Mutating a minibinder against a Cryobacterium DUF3499 protein

The starting design is a helical minibinder of 77 residues that sits against strands and loops of a DUF3499 family protein from Cryobacterium. The target sequence may represent just one domain of that protein. All structures and binding outcomes here are computed, and none has been tested experimentally.

Target: MTFRPCSRVACLEPSVATLTFDYGESLAVLGPLSGRKEPHSFDLCSRHAERTRAPQGWQLMRHRLLADDPDSVR

Starting binder: SSPRERLRRFVRRNLGPRARIVAAMGADDIDLRFSLAVQFLRADGRRHLLRKFRRFVLRNMGSKAREYAAYIDRALQ

A model of the two together, with the target as the first chain:
């Protein structure tokens, strides 16, 4: 499993989610951590993923995340 | 003007089409706004602009300046 830290400055927690953006639809998508780091994506730990909010004028789509508990890999 | 307003202006002037999402996502979270801006510039290969951003941060972000500059340095590595 590839480890990538949370992209938010001052955060050292491992990432569990990937945030991406669709400018044509004004849509932010928060989904499971992508298999590889994608350009123009933003990886987040569980805390910052849960605190992500839709910007004004945008929609936020949340996919199910399986990382409720960092220790719960099975 | 405040550090928050100066950062908003820097993003507006320098992030092109990404400036809108950075401003919207970081409306109440200056750390998030900063982080998004850096990661987009990194992904776009804008190394000169990242160096400009580092100088801006050191002059404008007060107590956050060192941490923000270090973050930019990691993005440049």
């Amino acid at each position: 499993m590839t480890f990538r830290p949370c992209s938010r400055v001052a955060c050292l927690e491992p990432s569990v989610a990937t945030l991406t953006f669709d400018y044509g639809e004004s849509l932010a998508v928060l989904g499971p951590l992508s298999g590889r780091k994608e350009p123009h994506s933003f990886d987040l730990c569980s805390r910052h993923a849960e605190r992500t909010r839709a910007p004004q004028g945008w929609q936020l789509m949340r996919h199910r995340l399986l990382a409720d508990d960092p220790d719960s890999v099975r | 003007s405040s550090p928050r307003e100066r950062l908003r202006r820097f993003v507006r002037r320098n992030l092109g089409p990404r400036a809108r999402i950075v401003a919207a996502m970081g409306a109440d979270d200056i750390d998030l706004r900063f982080s998004l801006a850096v990661q987009f510039l990194r992904a776009d290969g804008r190394r000169h602009l990242l160096r400009k951003f580092r100088r801006f941060v050191l002059r404008n972000m007060g107590s956050k300046a060192r941490e923000y500059a270090a973050y930019i340095d990691r993005a440049l590595q």

On the binder's second helix, I21, A24 and M25 cover a hydrophobic patch formed by the target's F21, Y23, P55 and W58. The third helix runs past the target's V9, F42 and H40, while the fifth meets the target loop spanning S7 to A10. Each trial mutates the baseline, meaning the best design so far.

1. Q: Is the L36I+Y71F version a better binder than the baseline? A: No, it is predicted to be poorer. On the third helix, position 36 still touches the target's F42. On the fifth, F71 keeps the target's V9 but loses S7, having no hydroxyl to hydrogen-bond with its backbone. That lost bond is a plausible cost, though the branched isoleucine could also contribute.

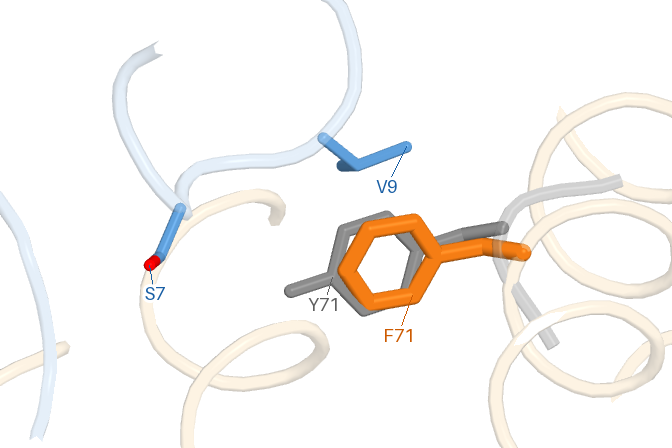
Y71F near the target's S7 and V9, with the old side chain gray, the new one orange and target residues blue. Here and below, any dashes link polar atoms that lie close in one sampled model; the text goes by what most predictions agree on, which may be fewer bonds.

2. Q: Does L32Q improve affinity? A: No, predicted affinity holds about steady. Glutamine rests against the target's F42 as leucine does, suggesting that this third-helix site does not need a purely hydrophobic side chain. The baseline keeps leucine.

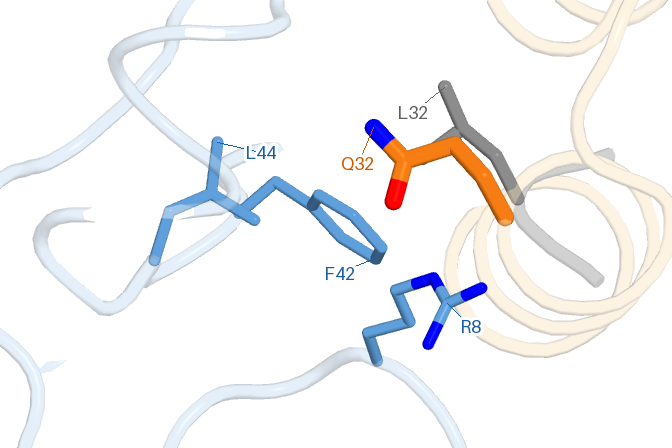
L32Q with the target's R8, F42 and L44.

3. Q: What is the effect of M25G+F34S on binding? A: Strongly negative, in the prediction. In the baseline, M25 covers the target's F21 and P55, and F34 lies against its V9. The variant cannot be placed reliably on the target. Both mutations remove hydrophobic bulk, and glycine can weaken a helix, so either could be responsible.

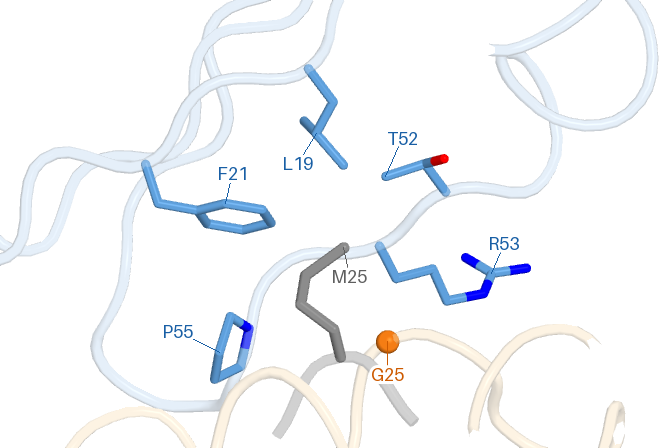
M25G with the target's L19, F21, T52, R53 and P55.

4. Q: Is the E67R version a better binder? A: No, the two are predicted to be on par. Arginine on the fifth helix keeps the target's A10 but leaves V9, and the binder's D31 loses its packing and salt bridge with the target's R8. These contacts appear dispensable here. E67 stays.

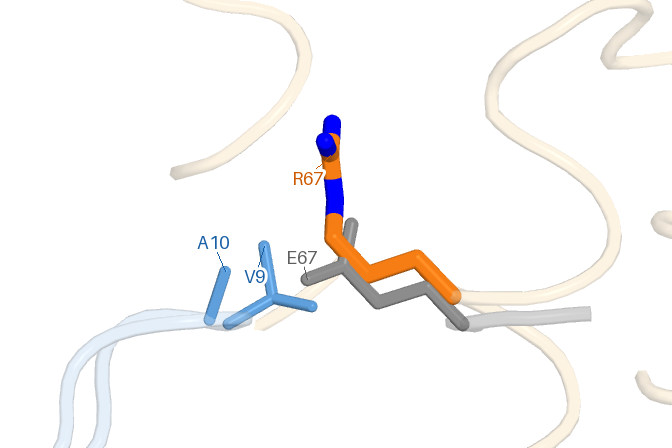
E67R beside the target's V9 and A10.

5. Q: Does D29R+Y71I improve affinity? A: No, predicted affinity drops sharply. The binder's loop residue D29 normally forms a salt bridge with the target's R8, so arginine would bring like charges together. Isoleucine cannot reproduce Y71's hydrogen bond to the target's S7. No dependable bound structure emerges, and both explanations remain open.

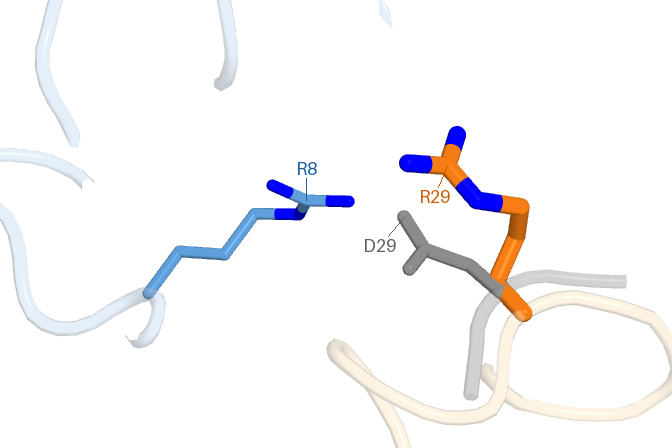
D29R near the target's R8, with the variant overlaid on the earlier design's pose.

6. Q: How does L32F+F34Y affect binding? A: The computed effect is about neutral. F32 still meets the target's F42, and Y34 still meets its V9. The third helix seems to accommodate both rings without gaining from them, and the baseline is unchanged.

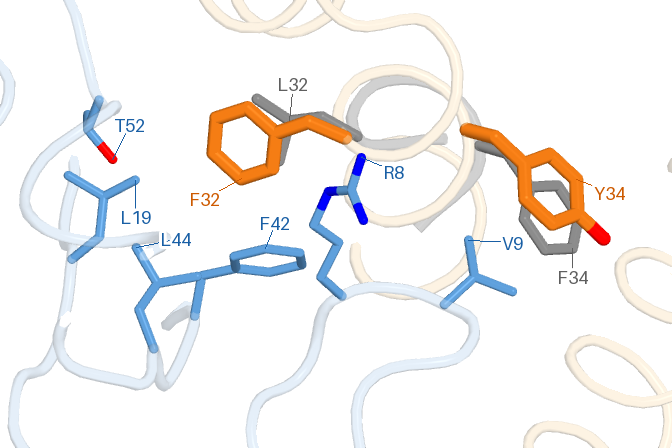
L32F+F34Y among the target's R8, V9, L19, F42, L44 and T52.

7. Q: Does F40K+Y71W make a better binder? A: No, it is predicted to be far poorer. Lysine puts a charge where the binder's F40 lies against the target's F21, while tryptophan replaces Y71's hydroxyl-bearing ring with a bulkier one. Either might disrupt the fit, but the variant's placement is too uncertain to show how.

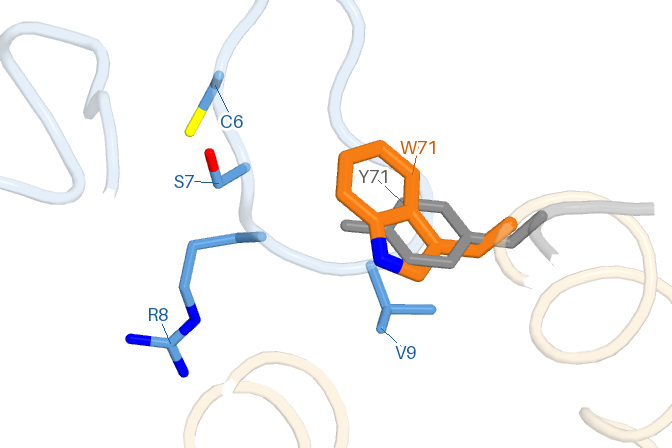
Y71W with the target's C6, S7, R8 and V9.

8. Q: Does M25F improve affinity? A: Yes, predicted affinity improves. Like methionine, phenylalanine on the second helix touches the target's F21 and P55, but it also reaches A28 and W58. The broad ring probably fills this hydrophobic patch more completely. Although the binder's D31 stops packing against the target's R8, M25F becomes the baseline.

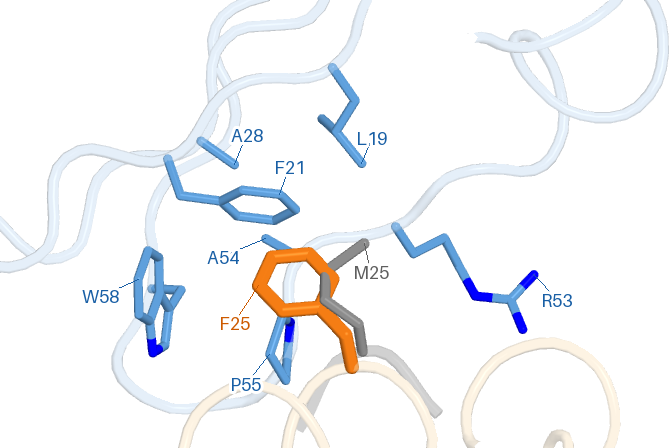
M25F amid the target's L19, F21, A28, R53, A54, P55 and W58.

9. Q: What does R18Y+I21V do to binding? A: The predicted effect is positive. In the baseline, the binder's R18 hydrogen-bonds to the target's Y23 and H40. Tyrosine keeps the bond and packing with H40, and lays its ring against Y23 instead of bonding to it. Nearby on the second helix, the smaller V21 retains the target's F21, Y23 and W58. Aromatic packing may help, but neither mutation is tested alone. Both are carried forward.

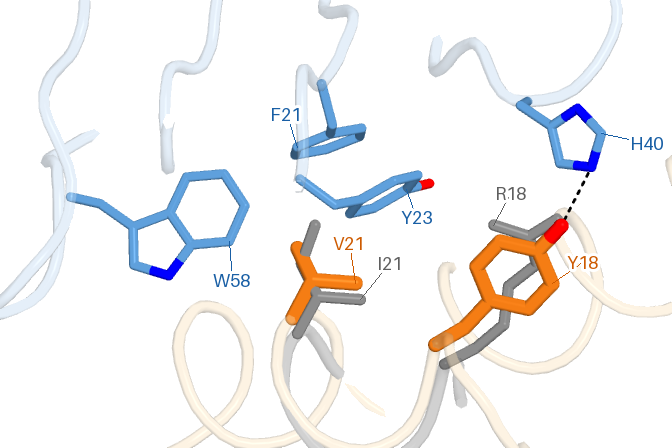
R18Y+I21V with the target's F21, Y23, H40 and W58.

10. Q: Is the L36F version a better binder? A: No, it is predicted to be much poorer. The binder's L36 now touches both F21 and F42 of the target, whereas phenylalanine keeps only F42. The binder's L32 and S35 also lose F42, and its A43 loses the target's P39. Gains elsewhere, including a salt bridge from the binder's D31 to the target's R8, do not compensate. The ring probably pushes the third helix out of position.

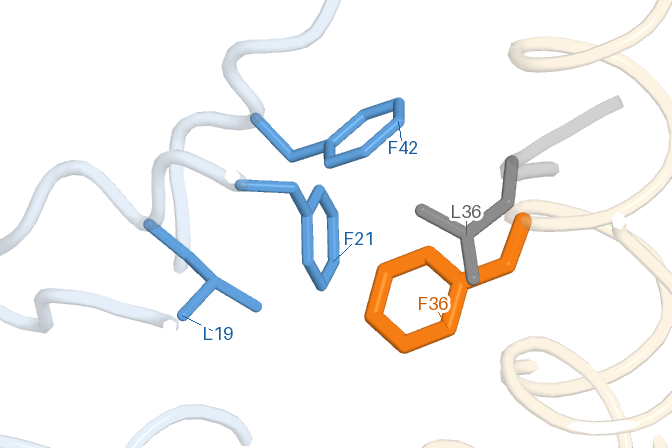
L36F beside the target's L19, F21 and F42.

11. Q: Does A24T+F40V improve affinity? A: No, predicted affinity falls steeply. T24 keeps alanine's contact with the target's P55. However, where the binder's F40 rests against the target's F21 and H40, valine only grazes Y23 and H40. The binder's F25 also slips away from the target's A28 and W58. Valine may be too short, though threonine could share the blame.

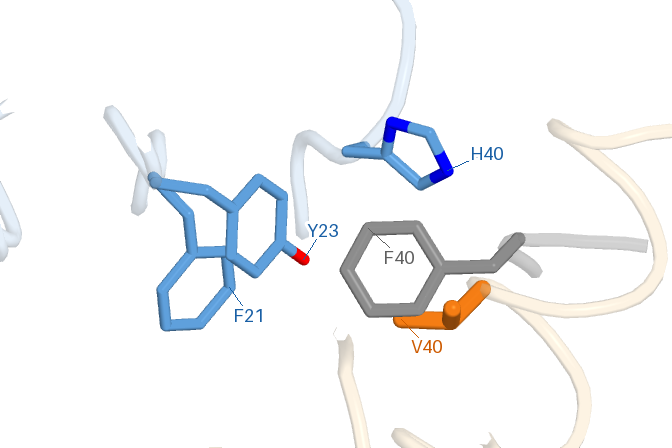
F40V with the target's F21, Y23 and H40.

12. Q: What is the effect of F25M? A: Strongly negative for predicted binding. Restoring methionine keeps the target's F21 and P55 but gives up A28 and W58. This reverses trial 8 in a newer baseline and supports the idea that the ring's wider coverage matters.

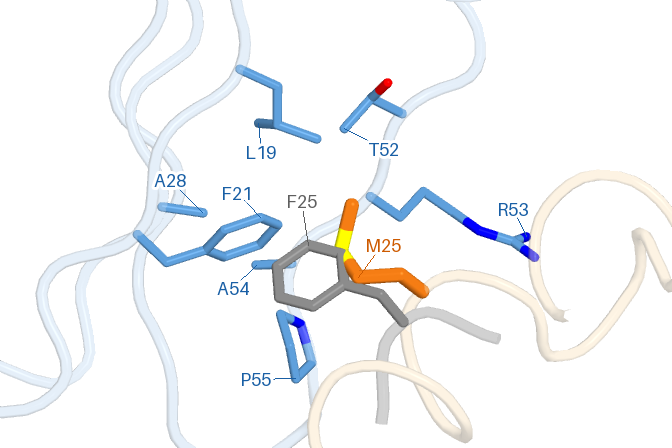
F25M amid the target's L19, F21, A28, T52, R53, A54 and P55.

13. Q: Is the A43N version a better binder? A: No, it is predicted to be poorer. Alanine on the third helix nestles against the target's P39 and H40, while asparagine only brushes these and S41. The binder's Y18 and D44 both lose their hydrogen bonds to H40. A small side chain probably lets that histidine approach its partners.

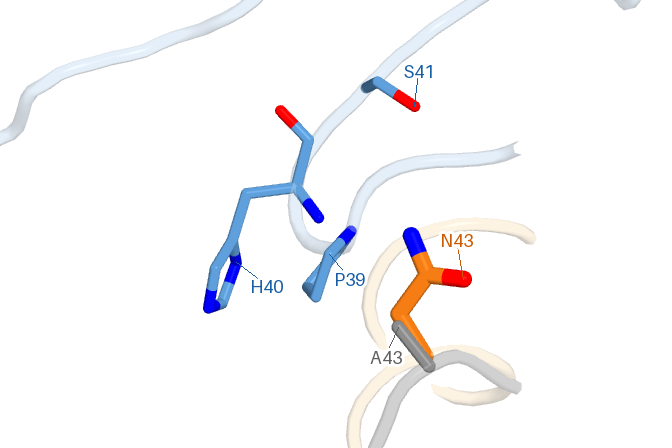
A43N next to the target's P39, H40 and S41.

14. Q: Does F40Q+A43T improve affinity? A: No, modeled affinity drops a long way. Q40 forms a hydrogen bond with the target's Y23 but abandons the ring's packing against F21 and H40. T43 still touches the target's P39 and H40. The lost aromatic surface is the more visible suspect, although threonine's added bulk cannot be ruled out.

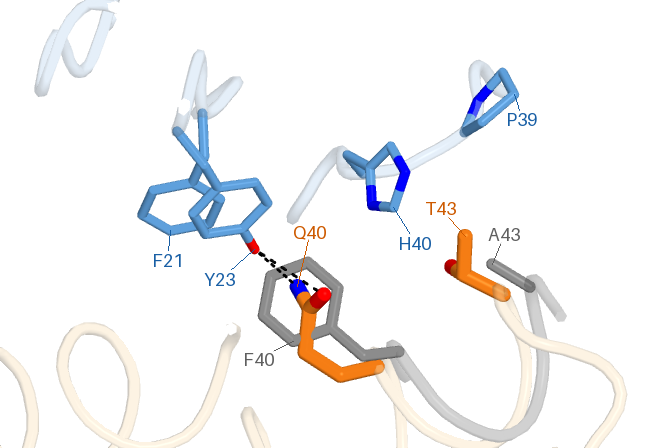
F40Q+A43T with the target's F21, Y23, P39 and H40.

15. Q: How does D31V+L36W affect binding? A: The predicted effect is strongly negative, and the complex has no trustworthy arrangement. In the baseline, D31 touches the target's V9, and L36 meets its F21 and F42. Crowding by tryptophan would agree with trial 10, but D31V's part is unknown.

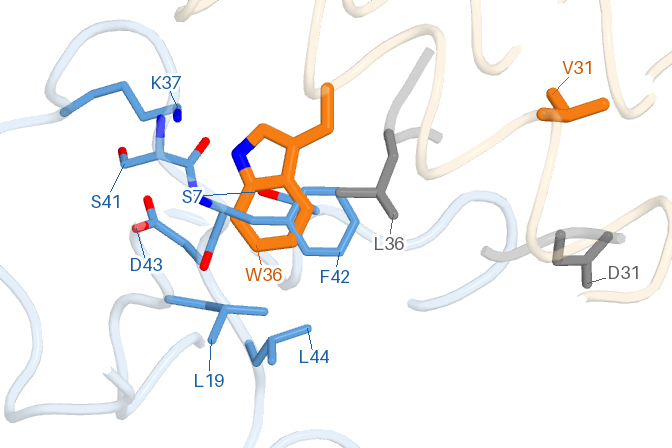
D31V+L36W overlaid on the earlier design's pose, with the target's S7, L19, K37, S41, F42, D43 and L44.

16. Q: Does F34T+E67F make a better binder? A: No, it is predicted to be far poorer. F67 preserves glutamate's contacts with the target's V9 and A10. Threonine, however, loses F34's hold on V9, and the binder's Y71 stops packing against the target's S7. Since position 34 tolerates tyrosine in trial 6, it may need a large side chain, though this pair cannot establish that.

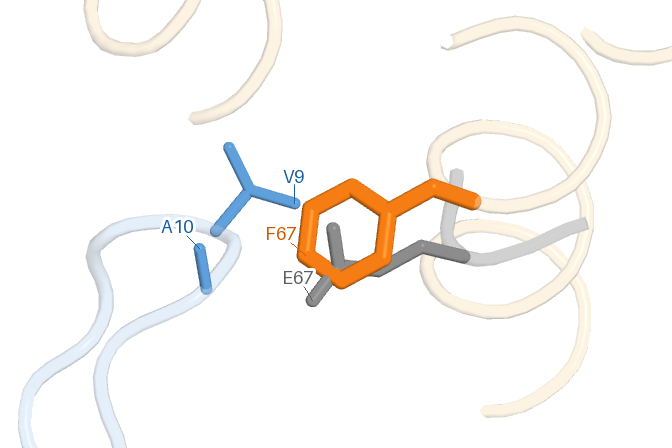
E67F beside the target's V9 and A10.

17. Q: Does A27K+R33M improve affinity? A: Yes, predicted affinity improves. Neither position 27, in a binder loop, nor position 33, on the third helix, touches the target consistently before or after mutation. The contacts therefore do not explain the gain. Both mutations join the baseline.

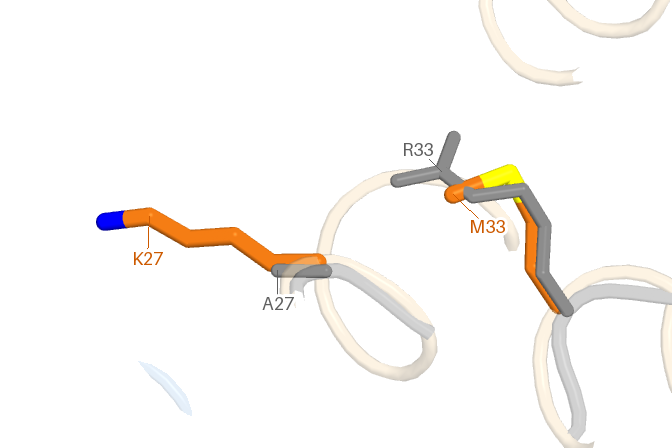
A27K+R33M, with no target residue close enough to be drawn.

18. Q: What is the effect of R4S on binding? A: About neutral, as computed. Neither arginine nor serine at this first-helix position makes lasting contact with the target, which fits the unchanged outcome. R4 stays.

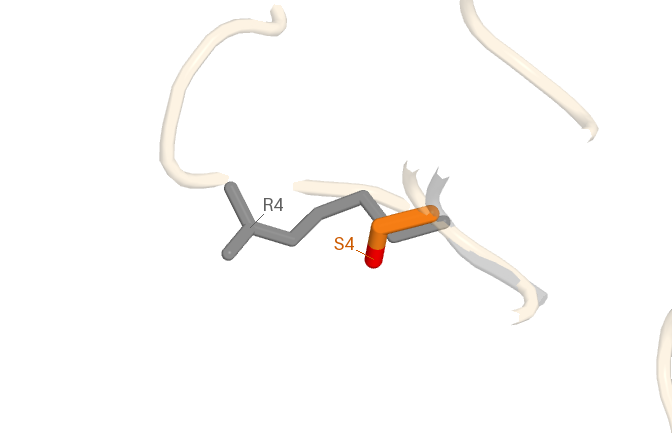
R4S, with no target residue near enough to show.

19. Q: Is the S35I version a better binder? A: No, it is predicted to be much poorer. Serine on the third helix hydrogen-bonds to the backbone of the target's V9 while touching F42. Isoleucine lacks the hydroxyl and adds branched bulk to what is probably a tight space. The variant finds no convincing position on the target.

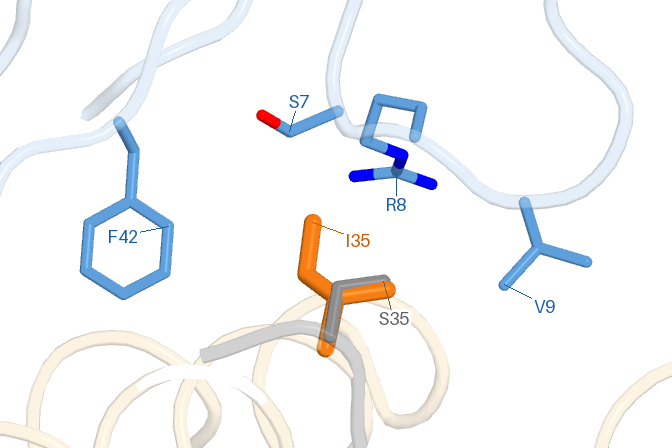
S35I with the target's S7, R8, V9 and F42.

The best design overall comes from trial 17 and carries R18Y+I21V+M25F+A27K+R33M. It is predicted to bind far better than the start, with a confidently modeled interface. In it, the binder's unchanged R20 also hydrogen-bonds to the target's S26 and leans against W58.

Final binder: SSPRERLRRFVRRNLGPYARVVAAFGKDDIDLMFSLAVQFLRADGRRHLLRKFRRFVLRNMGSKAREYAAYIDRALQ

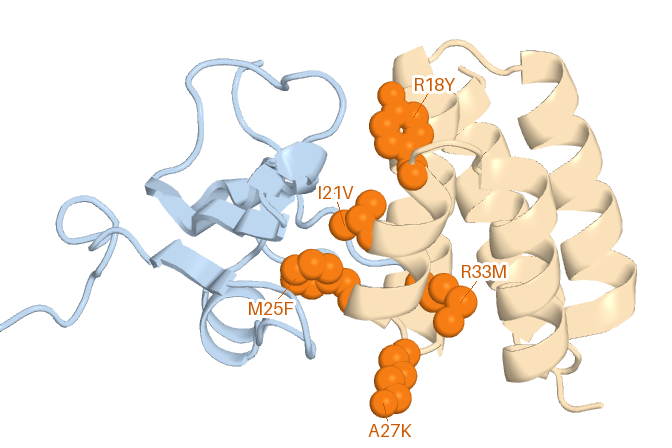
The final complex, with the target pale blue, the binder pale orange and side chains that differ from the start as orange spheres.

What does this target want from a binder? The predictions favor an aromatic ring at binder position 25, covering the target's F21, A28, P55 and W58, with the Y18 and V21 pairing nearby. Along the third helix, they favor a small hydroxyl-bearing serine at 35 for the target's V9 backbone, leucine at 36 against F21 and F42, and a compact alanine at 43 beside H40.

Evidence from paired mutations is less certain, but it supports keeping the binder's aromatic residues at 34 and 40, acidic D29 opposite the target's R8, and Y71 bonded to the target's S7 backbone. Binder positions 4 and 32 look more forgiving, and 67 accepts arginine. The predictions argue against extra bulk at binder positions 35, 36 and 43, and against replacing the rings at 25, 34 and 40 with nonaromatic side chains.